The target is an Hpt domain protein from Pirellulaceae. Its site is a mostly helical surface where hydrophobic side chains lie beside a run of acidic ones, with the C-terminal tail at one edge.

Target sequence: MNETQKARFSEALSRLAGDEEMLLILADIAIEDLPPMVVHLSEQLADDELTSAAATAHAMKGLLSSFETGTPTSELQALINAARSGNTSEAQALYTKTKPAIEQLLAEIETLVQNNQPS

Starting binder, a nanobody: QLQLVESGGGLVQAGGSLRLSCTASGSVRIMGWFRQGPGKEREFVASINWGGDRTYYVDSVKGRFTISRDNAKNTLYLQMNSLKSEDTAVYYCAAFERIGYQIYVHWGKGTRVTVSS

Predicted complex (target, then binder):
């Protein structure tokens, strides 16, 4: 990992005792699994499938927490709570607000994988 | 339960080569090799995704070791060239699986590699 990436993910690396290769393995999983989850969560909320939406948001939060435990990852908890409480309109509003930052974090994780592949 | 069975370990002279294999009982997206030397903690060696287009290596083995897989056989390989005495370890096959929000690591029983000078 380059110095900019180490600085951006310094807390995540600290939680892994500095294991850069483990963070890259987790990133590899995240870039495969997160994009469909981002789409599914939108669809589940639009279809009022709140049990599925809560499960998808919880899985997204778990995967993203390997890289960032604060914003935007932490904001998914309020979405999970709203979905579990039956509050579709609140869950939709929370996701609309948070989704762009989740997509930005995913793009950072994708760049991490792309820039650290051995040739 | 996913089963991982390693083979191909043995005694080899420094500068020599060895090929490790690991057969999985089912399909797994990300597989890798770890090793544990005498008196040391288990450490990462290499990993590979399903397509084989994303591979990672610990710096100490780059250019010497090559990870590959045959998905039709559910088999993972590690080609180890230019072996050094510090490569002496038990080598473990690992498979990474996401279930819900958690990532699980499945471990093989290991295969011993001894590099003599």
């Amino acid at each position: 990992m380059n110095e900019t990436q180490k600085a951006r993910f310094s807390e995540a690396l600290s939680r892994l005792a500095g294991d850069e290769e483990m963070l890259l393995i987790l990133a590899d999983i995240a870039i495969e699994d997160l994009p469909p989850m981002v789409v599914h969560l939108s669809e589940q909320l639009a279809d009022d499938e709140l049990t599925s939406a809560a499960a998808t948001a919880h899985a997204m939060k778990g995967l993203l927490s390997s890289f960032e435990t604060g914003t935007p990852t932490s904001e998914l908890q309020a979405l999970i709570n709203a979905a579990r409480s039956g509050n579709t309109s609140e869950a939709q509003a929370l996701y609309t607000k948070t989704k762009p930052a989740i997509e930005q974090l995913l793009a950072e994780i994708e760049t991490l994988v792309q820039n650290n592949q051995p040739s | 339960q996913l089963q991982l069975v390693e083979s191909g370990g043995g005694l080899v002279q420094a500068g020599g080569s060895l090929r490790l294999s690991c057969t999985a009982s089912g399909s797994v997206r990300i597989m890798g090799w770890f090793r544990q030397g005498p008196g040391k903690e288990r450490e990462f060696v290499a990993s590979i995704n399903w397509g084989g287009d994303r591979t990672y290596y610990v710096d100490s083995v780059k250019g010497r070791f090559t990870i590959s897989r045959d998905n039709a056989k559910n088999t993972l390989y590690l080609q180890m060239n230019s072996l050094k005495s510090e490569d002496t370890a038990v080598y473990y096959c690992a498979a990474f699986e996401r279930i819900g929000y958690q990532i699980y690591v499945h471990w093989g029983k290991g295969t011993r590699v001894t590099v003599s000078s």

Residues are numbered sequentially along each chain, not by an antibody scheme. All structures and outcomes here are computed predictions, and none comes from an assay.

At the start, binder I30, F34, F44, F96 and I103 between them cover target M22, I25, L26, I29 and L63. Binder R29 and R98 form salt bridges with target D33, while binder R54 pairs with target D28 and E32. This design is the first running best, and each step mutates whichever binder holds that place.

Is the R98→Y variant a stronger binder? No, it is predicted to be weaker. The arginine lies against target I29 and L63 and ends in a salt bridge to D33. Tyrosine still reaches L63 and hydrogen-bonds to the backbone of target A59, but this apparently cannot replace the charge pair. Binder R54 also loses its bridge to target E32.

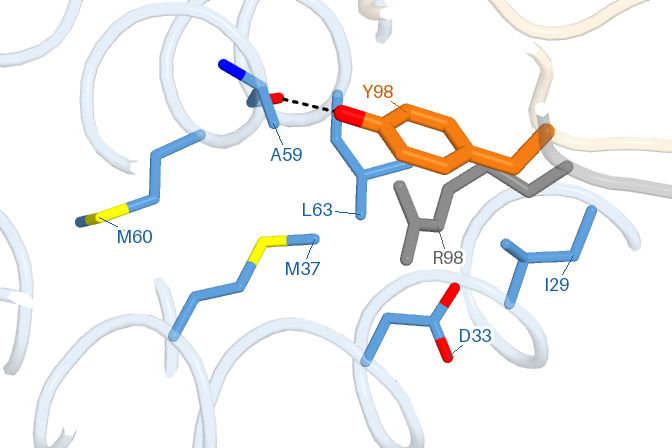
Binder R98→Y is shown near target I29, D33, A59 and L63, with the old side chain gray, the new one orange and target residues blue. Only one of the repeated predictions is pictured each time, with dashes for its possible hydrogen bonds; a bond that most other predictions lack is treated as absent in the text.

Does S47→R + N49→G + R54→K + Y101→F undermine what the running best already does well? Yes, predicted binding falls. Binder R47 gains salt bridges to target E21 and D28, but K54 holds none of the arginine's contacts. Binder F34, F44 and Y56 also leave target M22, I25 and L24, respectively. These losses may outweigh the new charge pairs.

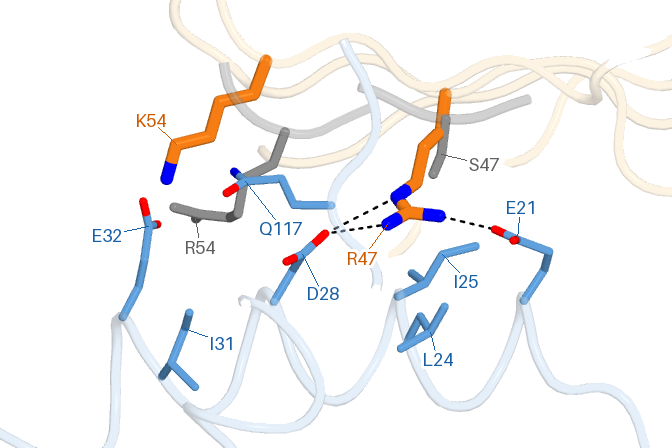
Binder R54→K + S47→R is shown with target E21, I25, D28 and E32.

Y56→L: keep or toss, binding-wise? Either, as predicted binding is about the same, and the running best retains tyrosine. Both side chains rest against target L24, suggesting that this contact needs hydrophobic bulk more than an aromatic ring.

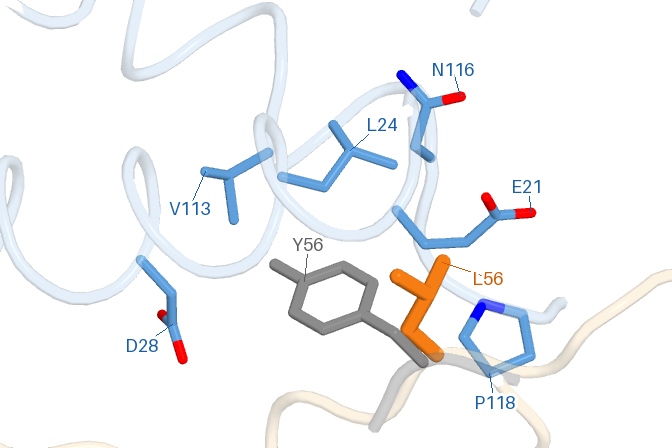
Binder Y56→L is shown beside target E21, L24 and D28.

Is the R98→Q + Y101→W variant a stronger binder? No, it is predicted to be far weaker, and it cannot be placed reliably on the target. Glutamine lacks the charge that pairs with target D33, and tryptophan adds bulk near target H58. Either could contribute.

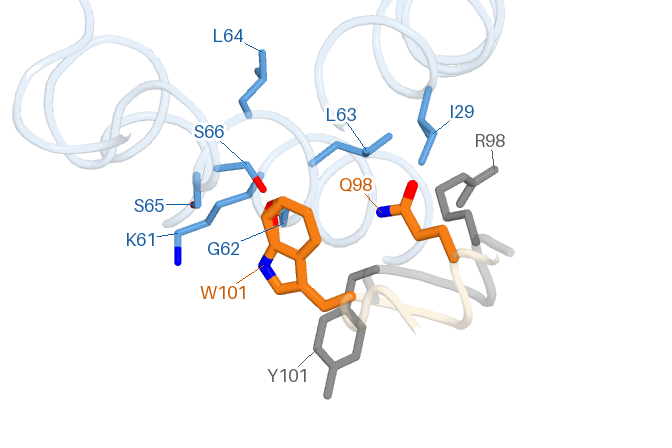
Binder R98→Q + Y101→W is shown with target I29, G62, L63 and S66.

Does R54→Y + R98→P undermine the running best? Yes, severely in the prediction, which yields no trustworthy complex. The mutations remove two arginines that serve target D28, E32 and D33. Proline may also distort the binder's loop, but the effects cannot be separated here.

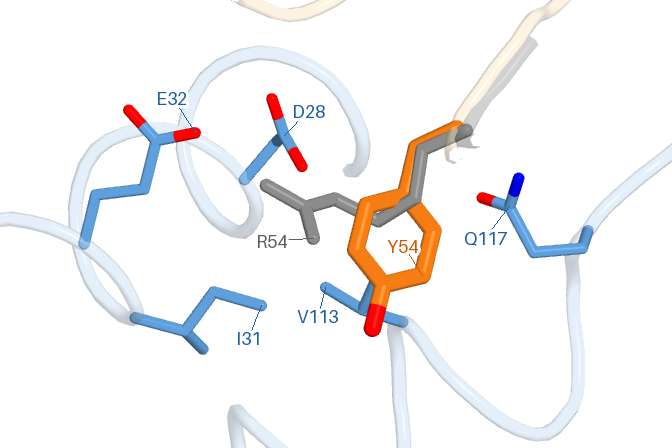
Binder R54→Y is shown near target D28, E32 and Q117.

S47→T + R54→T + T55→S + R98→K: keep or toss? Toss; modelled binding worsens greatly, and the new contacts are uncertain. Threonine cannot reproduce the salt bridges of binder R54, and keeping a positive charge at binder position 98 is not enough in this combination.

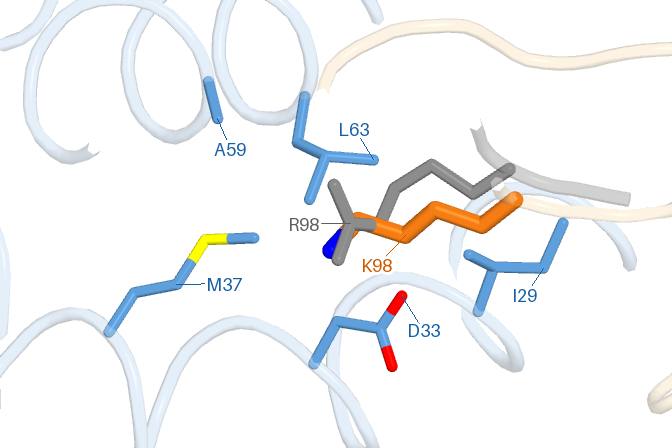
Binder R98→K is overlaid on the earlier design's pose, near target I29, D33 and L63.

Is the T55→I + Y101→D variant a stronger binder? Yes, it is predicted to be stronger, and it becomes the running best. Binder D101 stays against target H58, as the tyrosine does, and adds a hydrogen bond, for which a carboxylate and a histidine are well matched. Binder position 55 goes from grazing target P118 to making a backbone hydrogen bond with Q117. Either mutation could supply the gain.

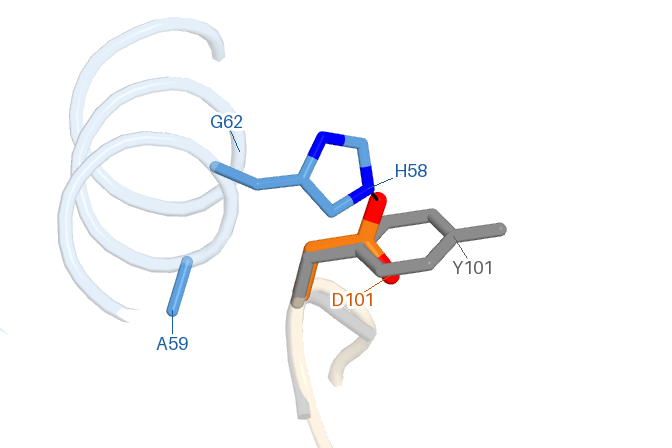
Binder Y101→D is shown with target H58, A59 and G62.

Does R29→S + S47→D + N49→E + R54→K undermine the running best? Yes, predicted binding drops sharply, with no dependable placement. The binder gives up one arginine paired with target D33 and swaps another paired with D28. It also brings two acids toward an acidic surface, making repulsion a plausible cause.

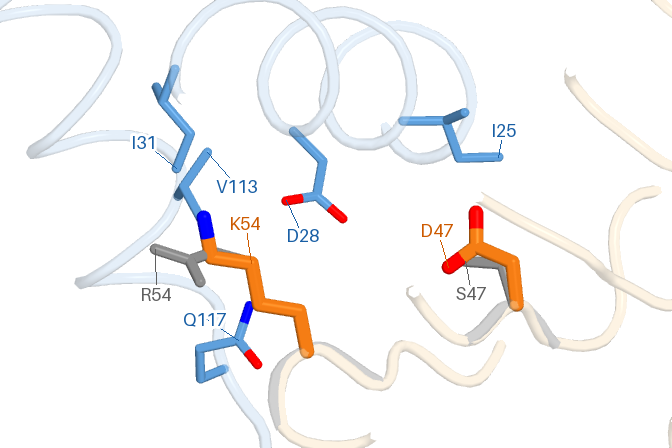
Binder R54→K + S47→D is overlaid on the earlier design's pose, near target I25, D28 and I31.

R98→Q: keep or toss? Toss; computed binding is far worse, and the binder's position becomes uncertain. This mutation alone is therefore enough for a large loss. Glutamine is shorter than arginine and neutral, so it probably cannot both cover target I29 and L63 and hold D33.

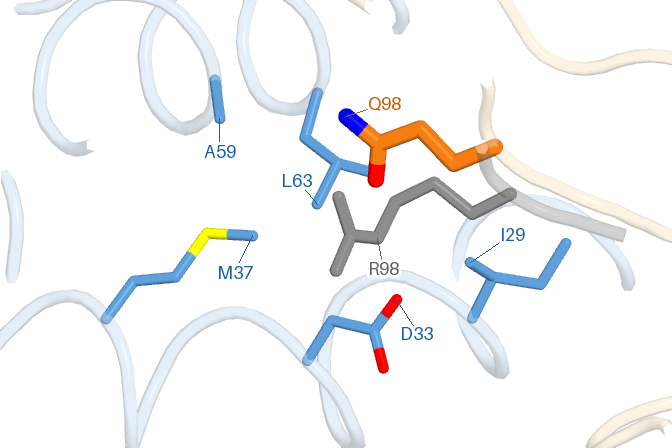
Binder R98→Q is shown among target I29, D33, M37 and L63.

Is the G100→D variant a stronger binder? Yes, stronger by prediction, and it is carried forward. Glycine and aspartate both only brush target A59, so the local contacts do not explain the gain. Elsewhere, binder Y56 acquires a hydrogen bond to target D28. Replacing a flexible glycine might help by steadying the loop.

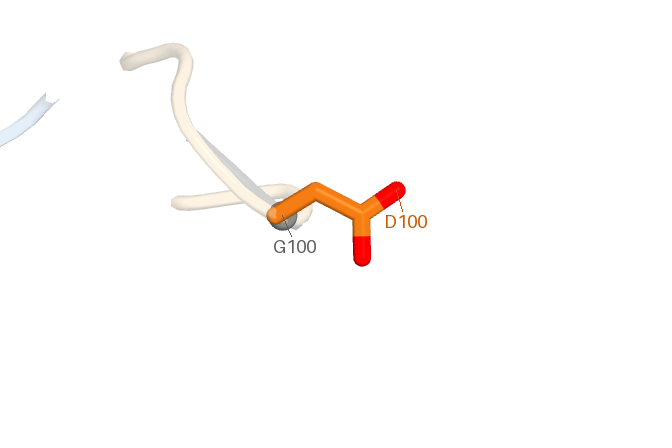
Binder G100→D is shown with no target residue close enough to draw.

Does R29→Q + D100→A + D101→Y + I103→V undermine the running best? Yes, it is expected to bind less well. Binder position 29 trades salt bridges with target E32 and D33 for a hydrogen bond to D33. Binder Y101 lacks the hydrogen bond to target H58, and the shorter V103 no longer reaches target L63. Several small losses may add up.

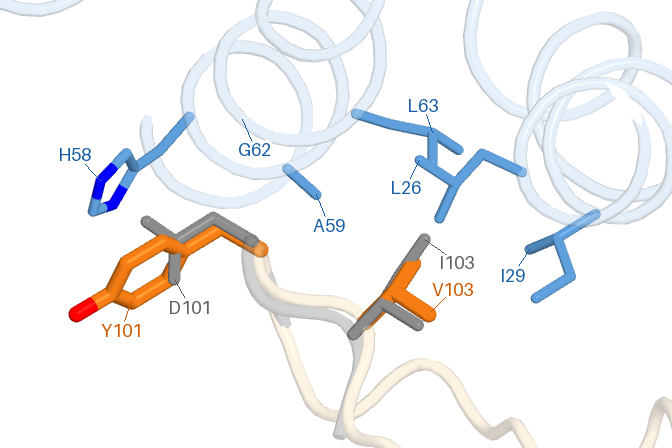
Binder D101→Y + I103→V is shown with target L26, I29, H58 and L63.

R29→N + W50→S + D101→Y + I103→V: keep or toss? Toss; predicted binding worsens greatly, leaving no reliable contacts to read. The mutations at binder 101 and 103 may cost what they do in the previous step. Binder W50 has no stable contact with the target, though it could support its own loop.

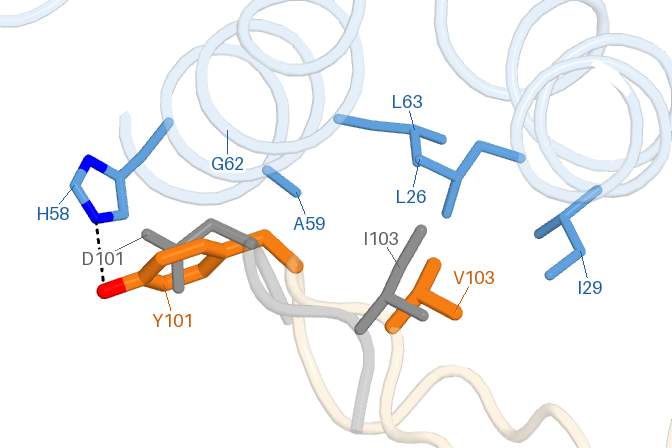
Binder D101→Y + I103→V is shown near target L26, H58, G62 and L63.

Is the R29→N + Q102→G variant a stronger binder? No, it is modelled as much weaker. Binder N29 only skims target E32, and the arginine's salt bridges to E32 and D33 are gone. Binder G102 adds almost no contact and may loosen its loop, where R98 and D101 lose packing against target I29 and H58.

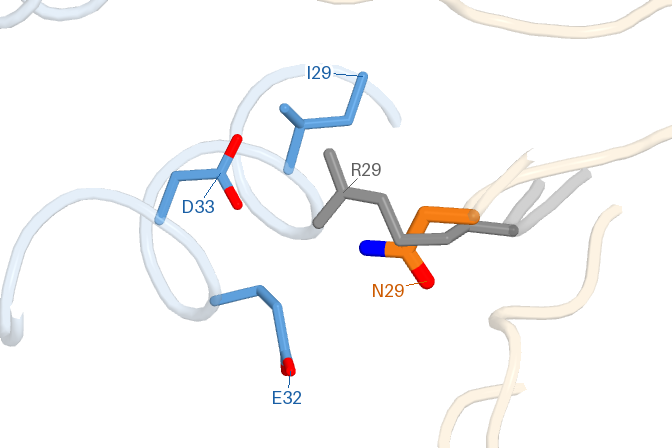
Binder R29→N is shown beside target I29, E32 and D33.

Does I30→L + D53→E + I55→R + R98→Y undermine the running best? Yes, predicted binding is far poorer, and no credible arrangement emerges. Losing the bridge from binder R98 to target D33 is a likely contributor, since R98→Y alone hurts the starting design. The other mutations may deepen the loss.

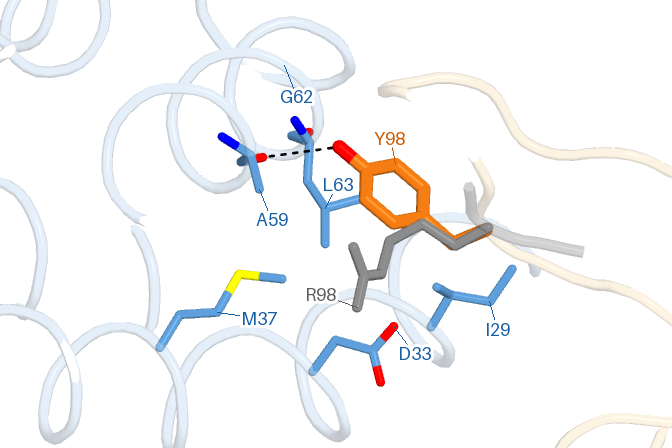
Binder R98→Y is shown among target I29, D33, M37 and L63.

R29→P + R98→N: keep or toss? Toss; computed binding falls steeply, and the complex is too uncertain to inspect. Both binder arginines that pair with target D33 are removed, probably leaving that acid without a countercharge.

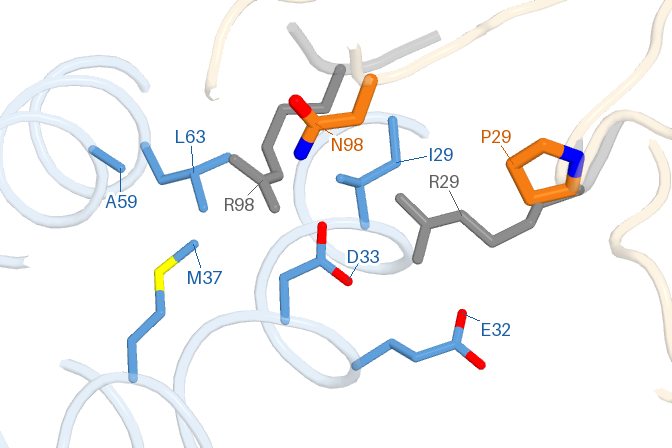
Binder R98→N + R29→P is overlaid on the earlier design's pose, near target E32, D33 and L63.

Is the R29→K + D100→L variant a stronger binder? No, it is predicted to be far weaker. Binder K29 keeps the salt bridge to target D33 but loses E32, perhaps because lysine's compact tip spans two acids less readily than arginine's broad one. Binder L100 finds no lasting partner, and Y56 leaves target D28.

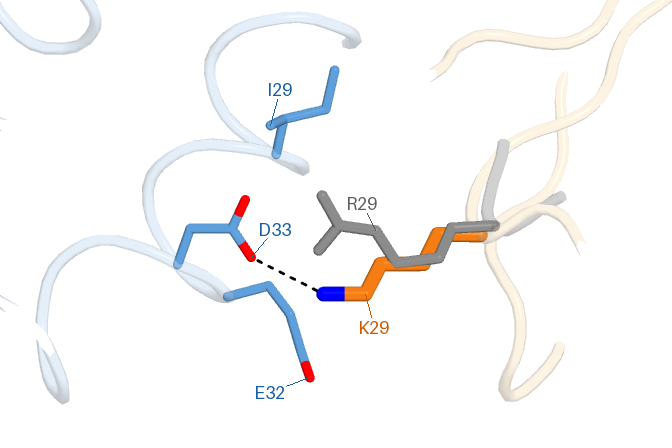
Binder R29→K is shown with target I29, E32 and D33.

Does R54→Y undermine the running best? Yes, modelled binding weakens. Tyrosine preserves the packing against target D28, V113 and Q117 and adds I31, but it cannot form the salt bridge to D28. Charge seems to matter more here than extra packing.

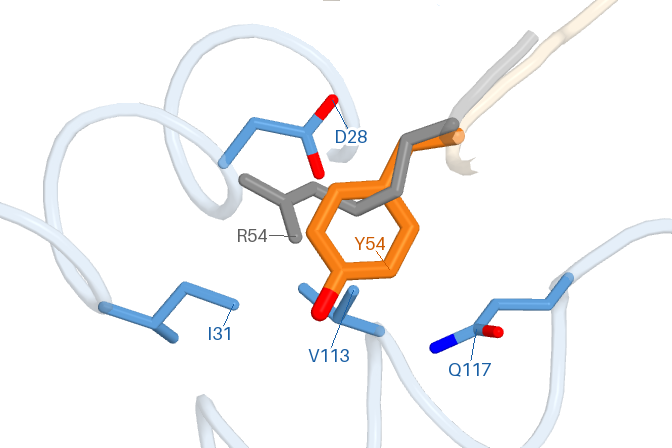
Binder R54→Y is shown among target D28, I31, V113 and Q117.

R29→K + D53→I: keep or toss? Toss; predicted binding is much worse. Again binder K29 holds target D33 without E32, and binder Y56 loses its hydrogen bond to target D28. Binder position 53 hardly meets target Q117 before or after. The repeated pattern casts suspicion on the lysine, although it is never tested alone.

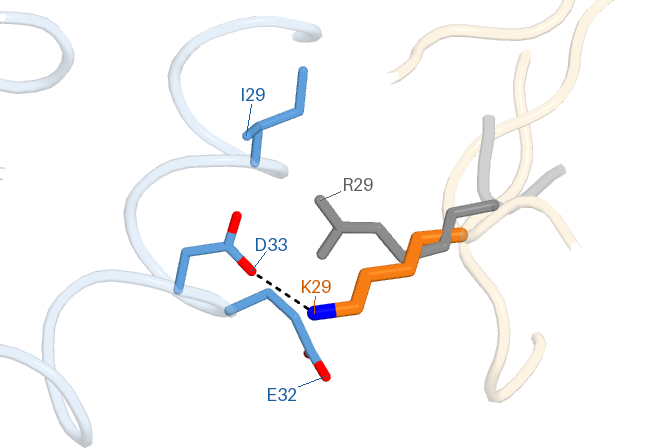
Binder R29→K is shown next to target I29, E32 and D33.

Is the R29→N + I30→V + W50→R + V105→E variant a stronger binder? Yes, it is predicted to be stronger and becomes the running best. Binder N29 rests on target I29 and hydrogen-bonds to E32 and D33 in place of the salt bridges. Binder R50, unlike the tryptophan, engages target E32 through a salt bridge. This relocated charge may explain why asparagine is tolerated here and appears in poor variants earlier, but no mutation is isolated. Binder V30 keeps target I25 while releasing D28 and I29, and binder E105 just grazes target M22. The hydrogen bond from binder Y56 to target D28 disappears too, so it seems dispensable.

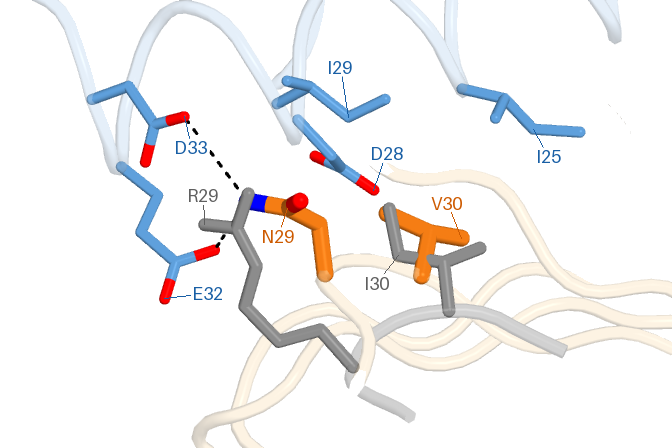
Binder R29→N + I30→V is shown with target I25, D28, I29, E32 and D33.

That variant is the best overall and is predicted to bind far better than the start. It carries R29→N + I30→V + W50→R + T55→I + G100→D + Y101→D + V105→E.

Final sequence: QLQLVESGGGLVQAGGSLRLSCTASGSVNVMGWFRQGPGKEREFVASINRGGDRIYYVDSVKGRFTISRDNAKNTLYLQMNSLKSEDTAVYYCAAFERIDDQIYEHWGKGTRVTVSS

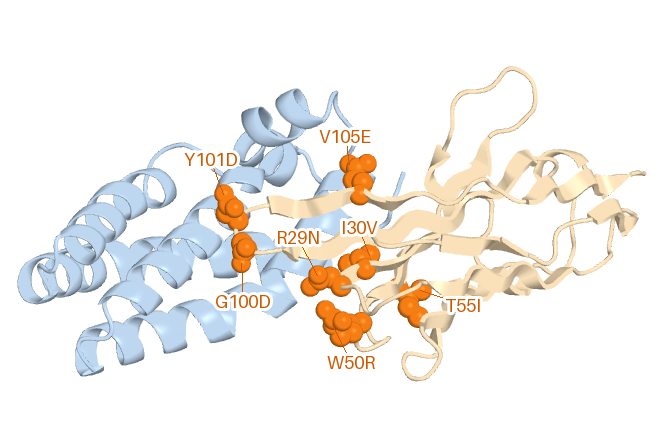
The whole final complex is shown with the target pale blue, the binder pale orange and side chains that differ from the start as orange spheres.

The predictions favor a binder that meets this target's acidic run with arginines: binder R98 for target D33, R54 for D28 and R50 for E32. Single mutations support the first two, while R50 is seen only in combination. Binder position 29 does best when it engages both target E32 and D33, either as arginine or as asparagine alongside R50.

The favored design also covers target M22, I25, L26 and L63 with hydrophobic side chains at binder 30, 96 and 103. It offers a hydrogen-bonding aspartate at binder 101 for target H58, and another aspartate at 100 whose benefit appears indirect. Binder position 56 accepts tyrosine or leucine, at least in the starting design.

The predictions disfavor replacing binder R98 or R54, even with an aromatic ring that makes new contacts. More tentatively, since the evidence comes from combined mutations, they disfavor lysine as a stand-in for the interface arginines, acids at binder 47 and 49, and a shorter side chain at binder 103.